# Fitting a nanobody to the N-terminal domain of RimO

How does a protein grip a surface where greasy side chains lie among lysines and acids? Covering nonpolar atoms is generally favorable, but covering a charge or a backbone polar group strips away water that a new partner must replace. This is the problem posed by our target, the MTTase N-terminal domain of the ribosomal protein uS12 methylthiotransferase RimO from Caldicellulosiruptor saccharolyticus.

Target sequence: VKVGFVSLGCNKNLVDSEIMMGACKEAGFEITPNAEDADVIVINTCGFINDAKQESIDTILEMAEYKNKKCKFLIVTGCLSQRYKDDILKELPEVDAILGVKEMLKLPNVIKKLYE

Starting nanobody (VHH): QVQLQESGGGLVQAGGSLRLSCTTSGFSRNLAAMSWFRQAPGEEREFVGEIDSVLDTTRYADSVKGRFTISRDNAKNTFYLQMNSLKTEDTAVYYCARPKKIVSATNPEYYDPWGQGTQVTVSS

Structure prediction before any mutation:
């Protein structure tokens, strides 16, 4: 199972993505730099600023196109308000899971659950 | 067919306790998450609390925090809502419901399936 990461916004999101990649590798998942090669795509974003919210929605839409091809699951993570989570769920049914900052280390468990 | 069935409702005096059960059937694996909602007459369904073993979270609405506890028994495919220090405001039909996705949501439209509900009546 190959996991691809898309990190949006600030340097903190890059660091959080690296932490999640490490957890996924430790759980036995392979990391890929290419979305077209990924079985699971993880989008790490923050929805609290206007530009980041719009960029995040556009990126989720772009990555959702891969679910018509190789990608089986699409996961969104980051510092996300409840309102932003509701917007994703309403407008982007292709998203399979949404993880807040406190739940990032559970990402390998989430991926395992989605495959069950 | 997958189903959720609530039980354990009834009439209880204010200050009392009651334990609701939500039995699951027709699912191919143990469910990771279950939420409880309630609906008083003339009102919309209100989130009460949720347990999620994948995210390792248990969360509650502010109105019930400290009084209600959600737990599960995997051997019996059952989730529980323990309700303590009941108030007349807790009178409602209580539902269990499965979140459609792995997410901490409170809007009822992101839950499916739903149980049939069990009536809890708290008298003064």
């Amino acid at each position: 199972v190959k996991v691809g990461f898309v990190s949006l916004g600030c340097n903190k999101n890059l660091v959080d993505s690296e932490i999640m990649m490490g957890a996924c590798k430790e759980a036995g998942f392979e990391i890929t730099p290419n979305a077209e090669d990924a079985d699971v795509i993880v989008i790490n974003t923050c929805g609290f600023i206007n530009d980041a919210k719009q960029e995040s929605i556009d990126t989720i839409l772009e990555m959702a196109e891969y679910k018509n091809k190789k990608c089986k699951f699409l996961i969104v993570t980051g510092c996300l308000s409840q309102r932003y989570k509701d917007d994703i769920l309403k407008e982007l049914p292709e998203v399979d899971a949404i993880l807040g900052v406190k739940e990032m280390l559970k990402l390998p468990n989430v991926i395992k659950k989605l495959y069950e | 067919q997958v189903q959720l069935q609530e039980s354990g409702g009834g009439l209880v005096q204010a200050g009392g306790s009651l334990r609701l059960s939500c039995t699951t059937s027709g699912f191919s694996r143990n469910l990771a998450a279950m939420s409880w909602f309630r609906q008083a007459p003339g009102e919309e369904r209100e989130f009460v609390g949720e347990i999620d073993s994948v995210l390792d979270t248990t969360r509650y609405a502010d109105s019930v925090k400290g009084r209600f506890t959600i737990s599960r028994d995997n051997a019996k495919n059952t989730f529980y809502l323990q309700m303590n220090s009941l108030k007349t405001e807790d009178t409602a039909v209580y539902y269990c419901a499965r979140p459609k996705k792995i997410v901490s949501a409170t809007n009822p439209e992101y839950y499916d399936p739903w149980g049939q509900g069990t009536q809890v009546t708290v008298s003064s």

All structures and outcomes here are computed by a model, and none has been measured. Numbering is sequential along each chain and follows no antibody scheme. Every edit is in the binder, and each mutant is made from and compared with the best design so far, called the template.

## p.Leu55Ile

What follows from moving a side-chain branch closer to the backbone in CDR2?

Result: Predicted binding is weaker, and the start remains the template. The model places neither design reliably on the target, so contacts cannot explain the difference.

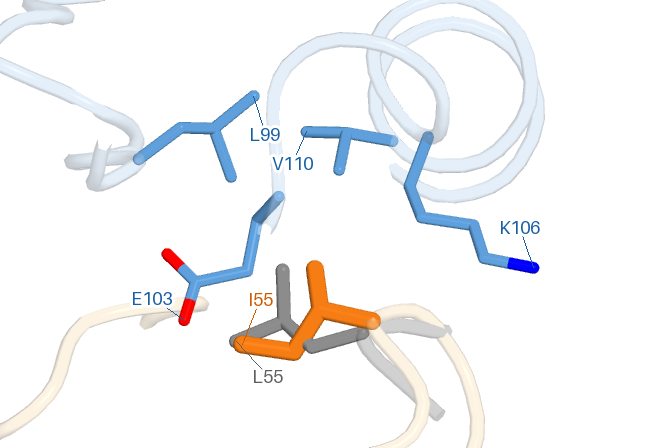
The p.Leu55Ile edit, with the old side chain in gray, the new in orange, and target Leu99, Glu103, Lys106 and Val110 in blue. In every panel, a dashed line is a polar contact in that particular model; the text counts only contacts that most of the models share.

## p.Ile102Glu/p.Tyr110Arg

How does CDR3 fare with two charges in place of an aliphatic and an aromatic residue?

Result: The mutant is inferior by the score, and both edits are dropped. Its placement is as uncertain as the template's, and neither edit can be singled out.

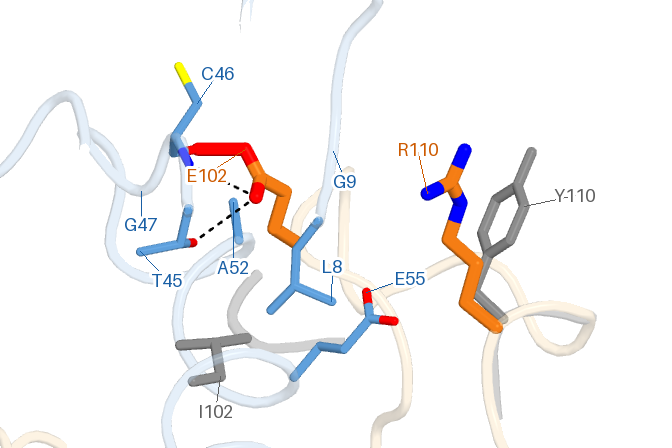
The p.Ile102Glu/p.Tyr110Arg edits, with the old binder laid onto the new pose, near target Leu8, Cys46 and Glu55.

## p.Lys101Phe/p.Ile102Val

Suppose CDR3 trades a charge for a ring and shortens the neighboring residue?

Result: The pair weakens predicted binding and is set aside. There is still no trustworthy pose from which to read a cause.

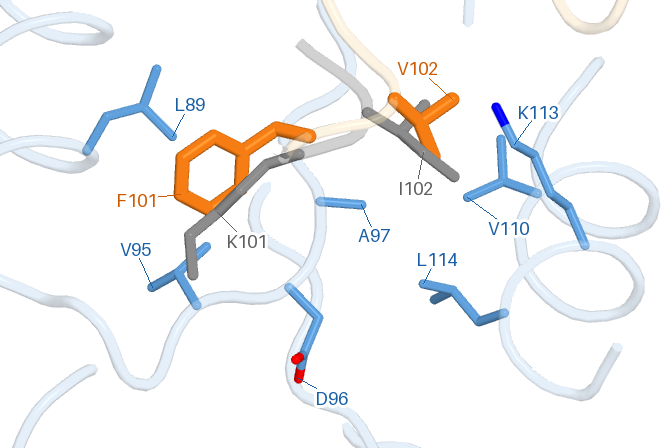
The p.Lys101Phe/p.Ile102Val edits amid target Leu89, Asp96, Val110 and Leu114.

## p.Val54Leu

What does one more carbon do at this CDR2 position?

Result: Leucine is inferior by the score, so valine stays. Neither version docks convincingly, which leaves the reason open.

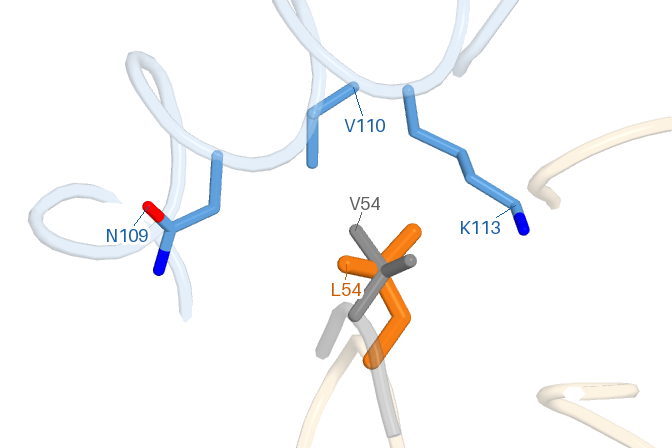
The p.Val54Leu edit beside target Asn109, Val110 and Lys113.

## p.Tyr110Phe

Does it matter whether this CDR3 ring carries a hydroxyl?

Result: Predicted binding is far stronger without it, and this mutant becomes the template. The binder now has a well-defined pose, with Phe110 resting against target Asp86, Leu89 and Lys90. A plain ring plausibly suits the leucine and the carbon stems of its charged neighbors on this helix, where a hydroxyl might be buried without a partner.

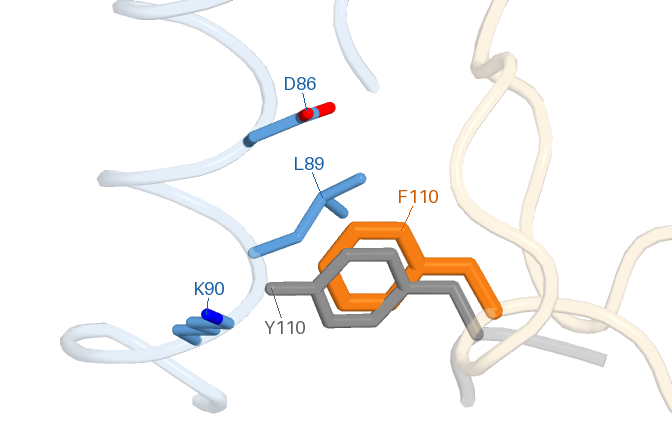
The p.Tyr110Phe edit with target Asp86, Leu89 and Lys90.

## p.Lys101Arg

Are two positive residues interchangeable at this point in CDR3?

Result: Arginine is far inferior by the score, and lysine is retained. Binder Lys101 hydrogen-bonds to the backbone of target Pro93 and Val95. Arginine keeps those bonds, adds others to the backbone of Leu89 and Leu92, and leans on Leu89 and Asp96, while binder Thr57 loses contact with target Glu103. The broader guanidinium group may fit this loop less comfortably despite its extra bonds.

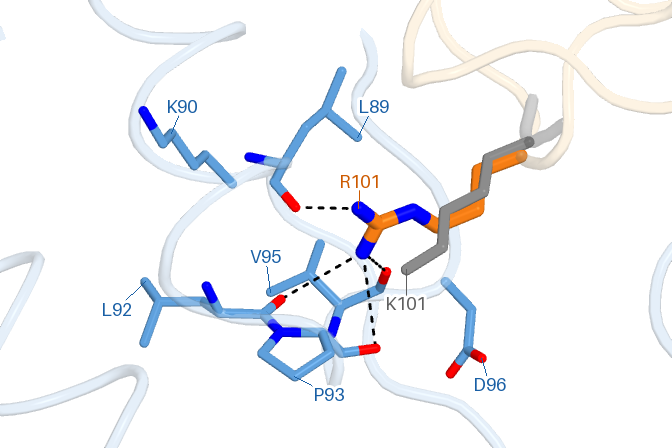
The p.Lys101Arg edit among target Leu89, Leu92, Pro93, Val95 and Asp96.

## p.Arg29Ser/p.Ser104Ile

What happens when CDR1 sheds a charge and CDR3 takes on a nonpolar side chain?

Result: Predicted binding is stronger, and both edits enter the template. Binder Arg29 has no lasting contact, whereas Ser29 grazes target Glu116. Ile104 preserves serine's backbone hydrogen bond to target Gln82 and also lies against Glu103, which binder Thr57 no longer touches. Either edit, or both, could account for the gain.

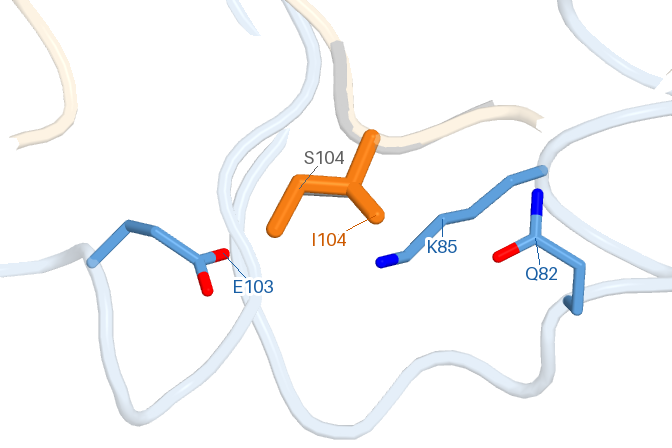
The p.Ser104Ile edit near target Gln82, Lys85 and Glu103.

## p.Ile104Glu

How does the same CDR3 position respond to an acid?

Result: Predicted binding is essentially unchanged, and the template keeps isoleucine. The backbone bond to target Gln82 survives, but packing against Glu103 gives way to a close approach of like charges. That this costs so little suggests the isoleucine's packing is not essential.

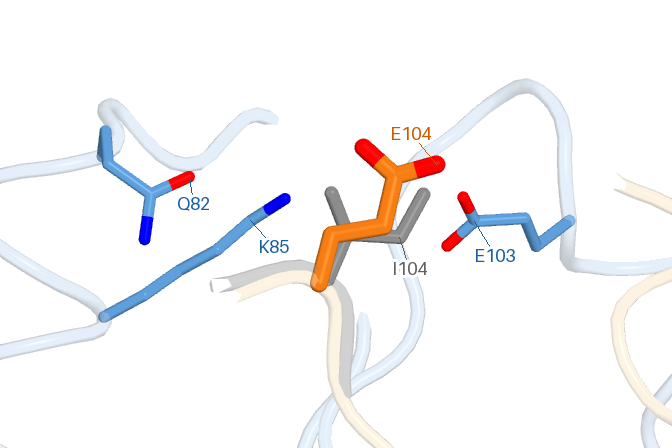
The p.Ile104Glu edit alongside target Gln82, Lys85 and Glu103.

## p.Lys101Arg on the current template

How does arginine behave now that binder Ser29 and Ile104 are present?

Result: It weakens predicted binding and is not adopted. Both lysine and arginine touch target Leu89 and Asp96 and bond to the Val95 backbone, but arginine exchanges the bond to Pro93 for backbone bonds to Leu89 and Leu92. Since arginine falls behind with or without the Pro93 bond, its shape seems the likelier problem.

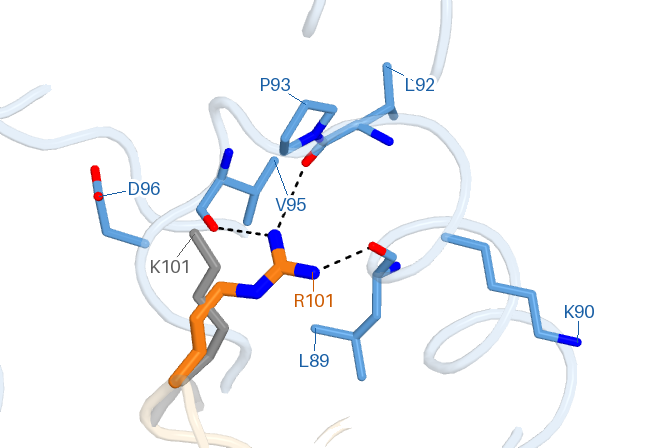
The p.Lys101Arg edit with target Leu89, Leu92, Pro93, Val95 and Asp96.

## p.Ala105Thr

What comes of giving a small CDR3 residue a hydroxyl and another methyl?

Result: Threonine is superior by the score and is carried forward. Alanine only brushes target Gln82 and Leu89, while threonine hydrogen-bonds to Gln82. Binder Ile104 loses its backbone bond to that glutamine, but binder Asn107 gains a hydrogen bond to target Asp86, and binder Glu109 a salt bridge to target Lys90. The benefit may therefore come from the whole loop resettling.

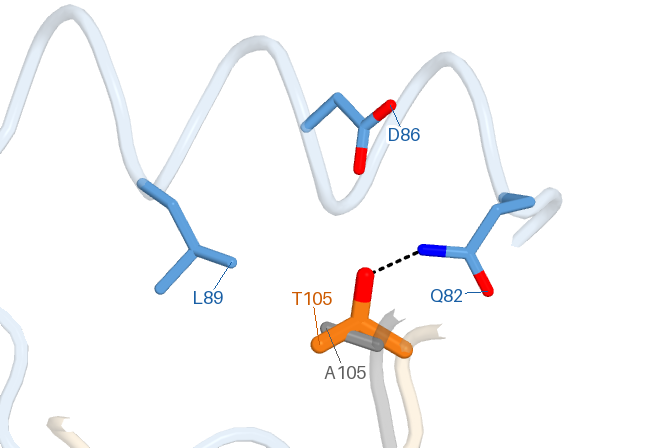
The p.Ala105Thr edit next to target Gln82, Asp86 and Leu89.

## p.Lys101Trp

What if a large aromatic group replaces this CDR3 lysine?

Result: Predicted binding is far weaker, so the template stands. Lysine contacts target Leu89 and Asp96 and bonds to the backbone of Pro93 and Val95; with tryptophan, the binder has no dependable pose. A rigid indole probably cannot imitate a slender chain that delivers an amine to backbone carbonyls.

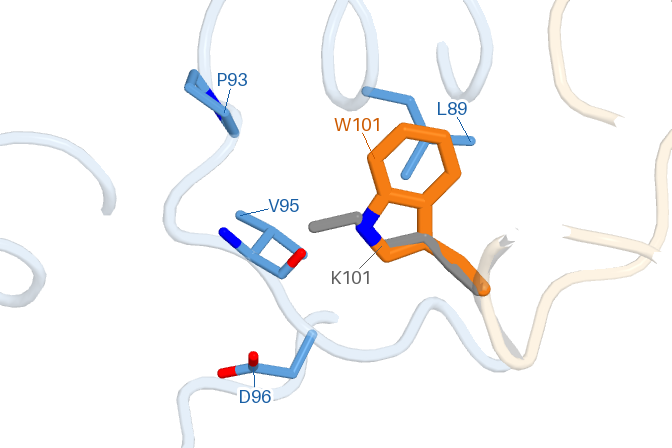
The p.Lys101Trp edit with target Leu89, Pro93, Val95 and Asp96.

## p.Leu31Val

Does shortening a nonpolar residue in CDR1 make a difference?

Result: The mutant is superior by the score and becomes the template. Neither leucine nor valine touches the target consistently, so contacts do not explain the gain. An effect on loop shape is one possibility.

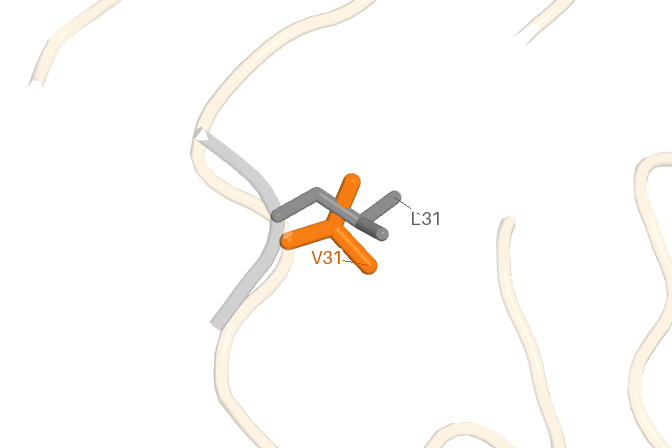
The p.Leu31Val edit, with no target residue near enough to draw.

## p.Asp56Ser

What is the effect of swapping a CDR2 acid for a small alcohol?

Result: The designs are about level by the score, and aspartate stays. Asp56 lies against target Lys106 and forms a salt bridge with it, whereas serine offers a hydrogen bond. A neutral partner apparently serves this lysine about as well.

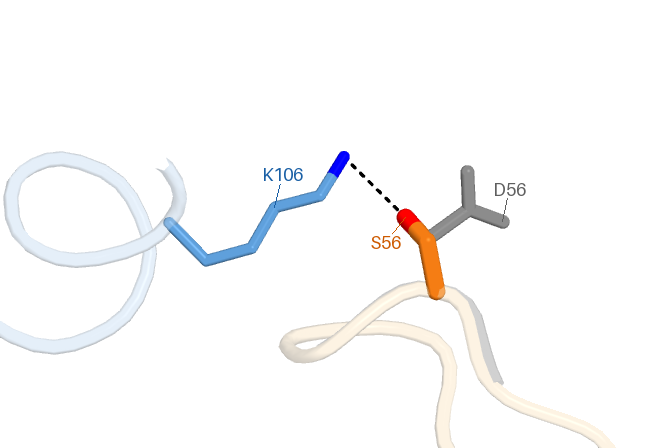
The p.Asp56Ser edit beside target Lys106.

## p.Ile104Glu/p.Phe110Leu

How does CDR3 respond when an acid arrives and a ring becomes aliphatic?

Result: Predicted binding is weaker, and neither edit is kept. Position 104 retains its backbone bond, now to target Lys85, but glutamate replaces packing on Glu103 with a nearby like charge. Leu110 touches target Asp86 and Leu89 but lacks phenylalanine's contact with Lys90, while binder Asn107 gains packing on Asp86. Because p.Ile104Glu alone is neutral on an earlier template, the missing ring is the likelier cause, though it is not tested separately.

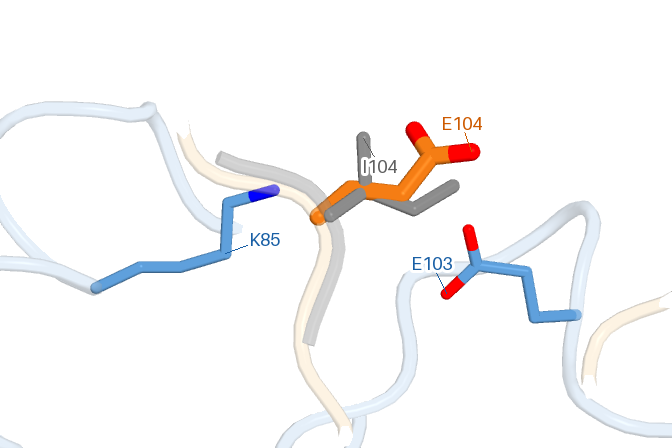
The p.Ile104Glu edit near target Lys85 and Glu103.

## p.Asp56Gln

How does a longer, neutral amide compare with the CDR2 aspartate?

Result: Predicted binding holds about steady, and the template is unchanged. Glutamine still rests on target Lys106, with a hydrogen bond in place of the salt bridge. As with serine, a polar contact appears sufficient.

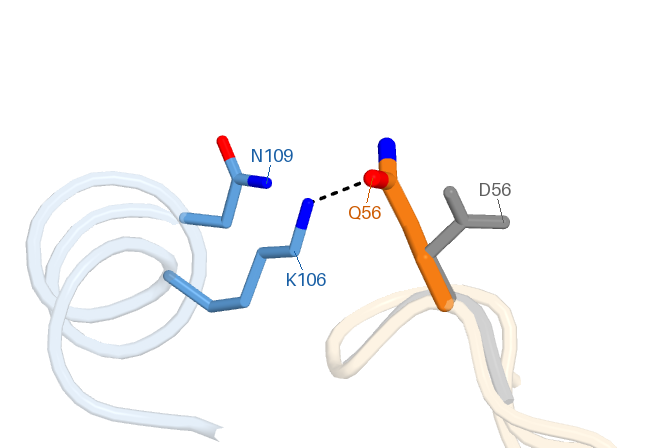
The p.Asp56Gln edit with target Lys106 and Asn109.

## p.Ile104Arg

What does a positive charge do at this CDR3 position?

Result: Arginine is inferior by the score, and isoleucine remains. The mutant keeps the backbone bond to target Lys85 and the packing on Glu103, adds a salt bridge to Glu103, and gains a hydrogen bond from binder Thr105 to target Asp86. These contacts do not explain the loss. Perhaps confining and dehydrating arginine costs more than the bridge repays.

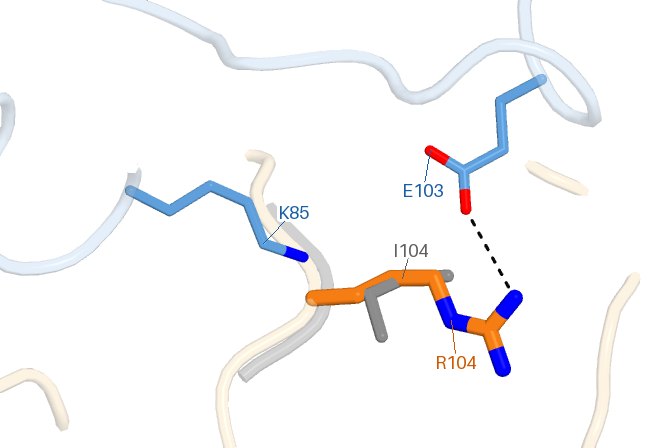
The p.Ile104Arg edit beside target Lys85 and Glu103.

## The best design and what this target wants

The best design of the series carries p.Arg29Ser/p.Leu31Val/p.Ser104Ile/p.Ala105Thr/p.Tyr110Phe. Its interface is modelled with confidence, and its predicted binding is far stronger than the start's.

Final sequence: QVQLQESGGGLVQAGGSLRLSCTTSGFSSNVAAMSWFRQAPGEEREFVGEIDSVLDTTRYADSVKGRFTISRDNAKNTFYLQMNSLKTEDTAVYYCARPKKIVITTNPEFYDPWGQGTQVTVSS

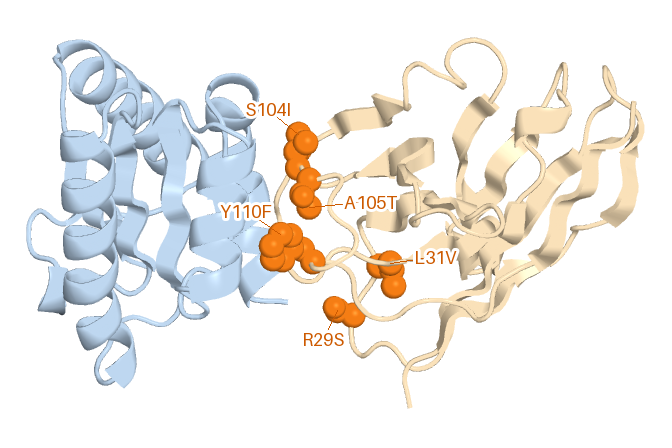
The whole final complex, with the target in pale blue, the binder in pale orange, and side chains that differ from the start as orange spheres.

The predictions favor an interface carried mainly by CDR3, with phenylalanine at 110 against the target's Leu89 helix and lysine at 101 reaching the backbone of target Pro93 and Val95. Binder Ile102 nestles against target Ala97, Val110, Lys113 and Leu114 and pairs backbone to backbone with Ile98, while binder Val103 covers Leu89 and Ile98. Around them, the polar binder residues Thr105, Asn107 and Glu109 meet target Gln82, Asp86 and Lys90, respectively.

In CDR2, Val54 and Leu55 supply packing, and position 56 accepts an acidic or neutral polar partner for target Lys106. In CDR1, Asn30 and Ala32 contact target Lys113, and valine is preferred to leucine at 31.

The predictions argue against arginine or tryptophan at 101, tyrosine at 110 and arginine at 104. They favor side chains that fit their surroundings, and an extra hydrogen bond or salt bridge is no guarantee of stronger predicted binding.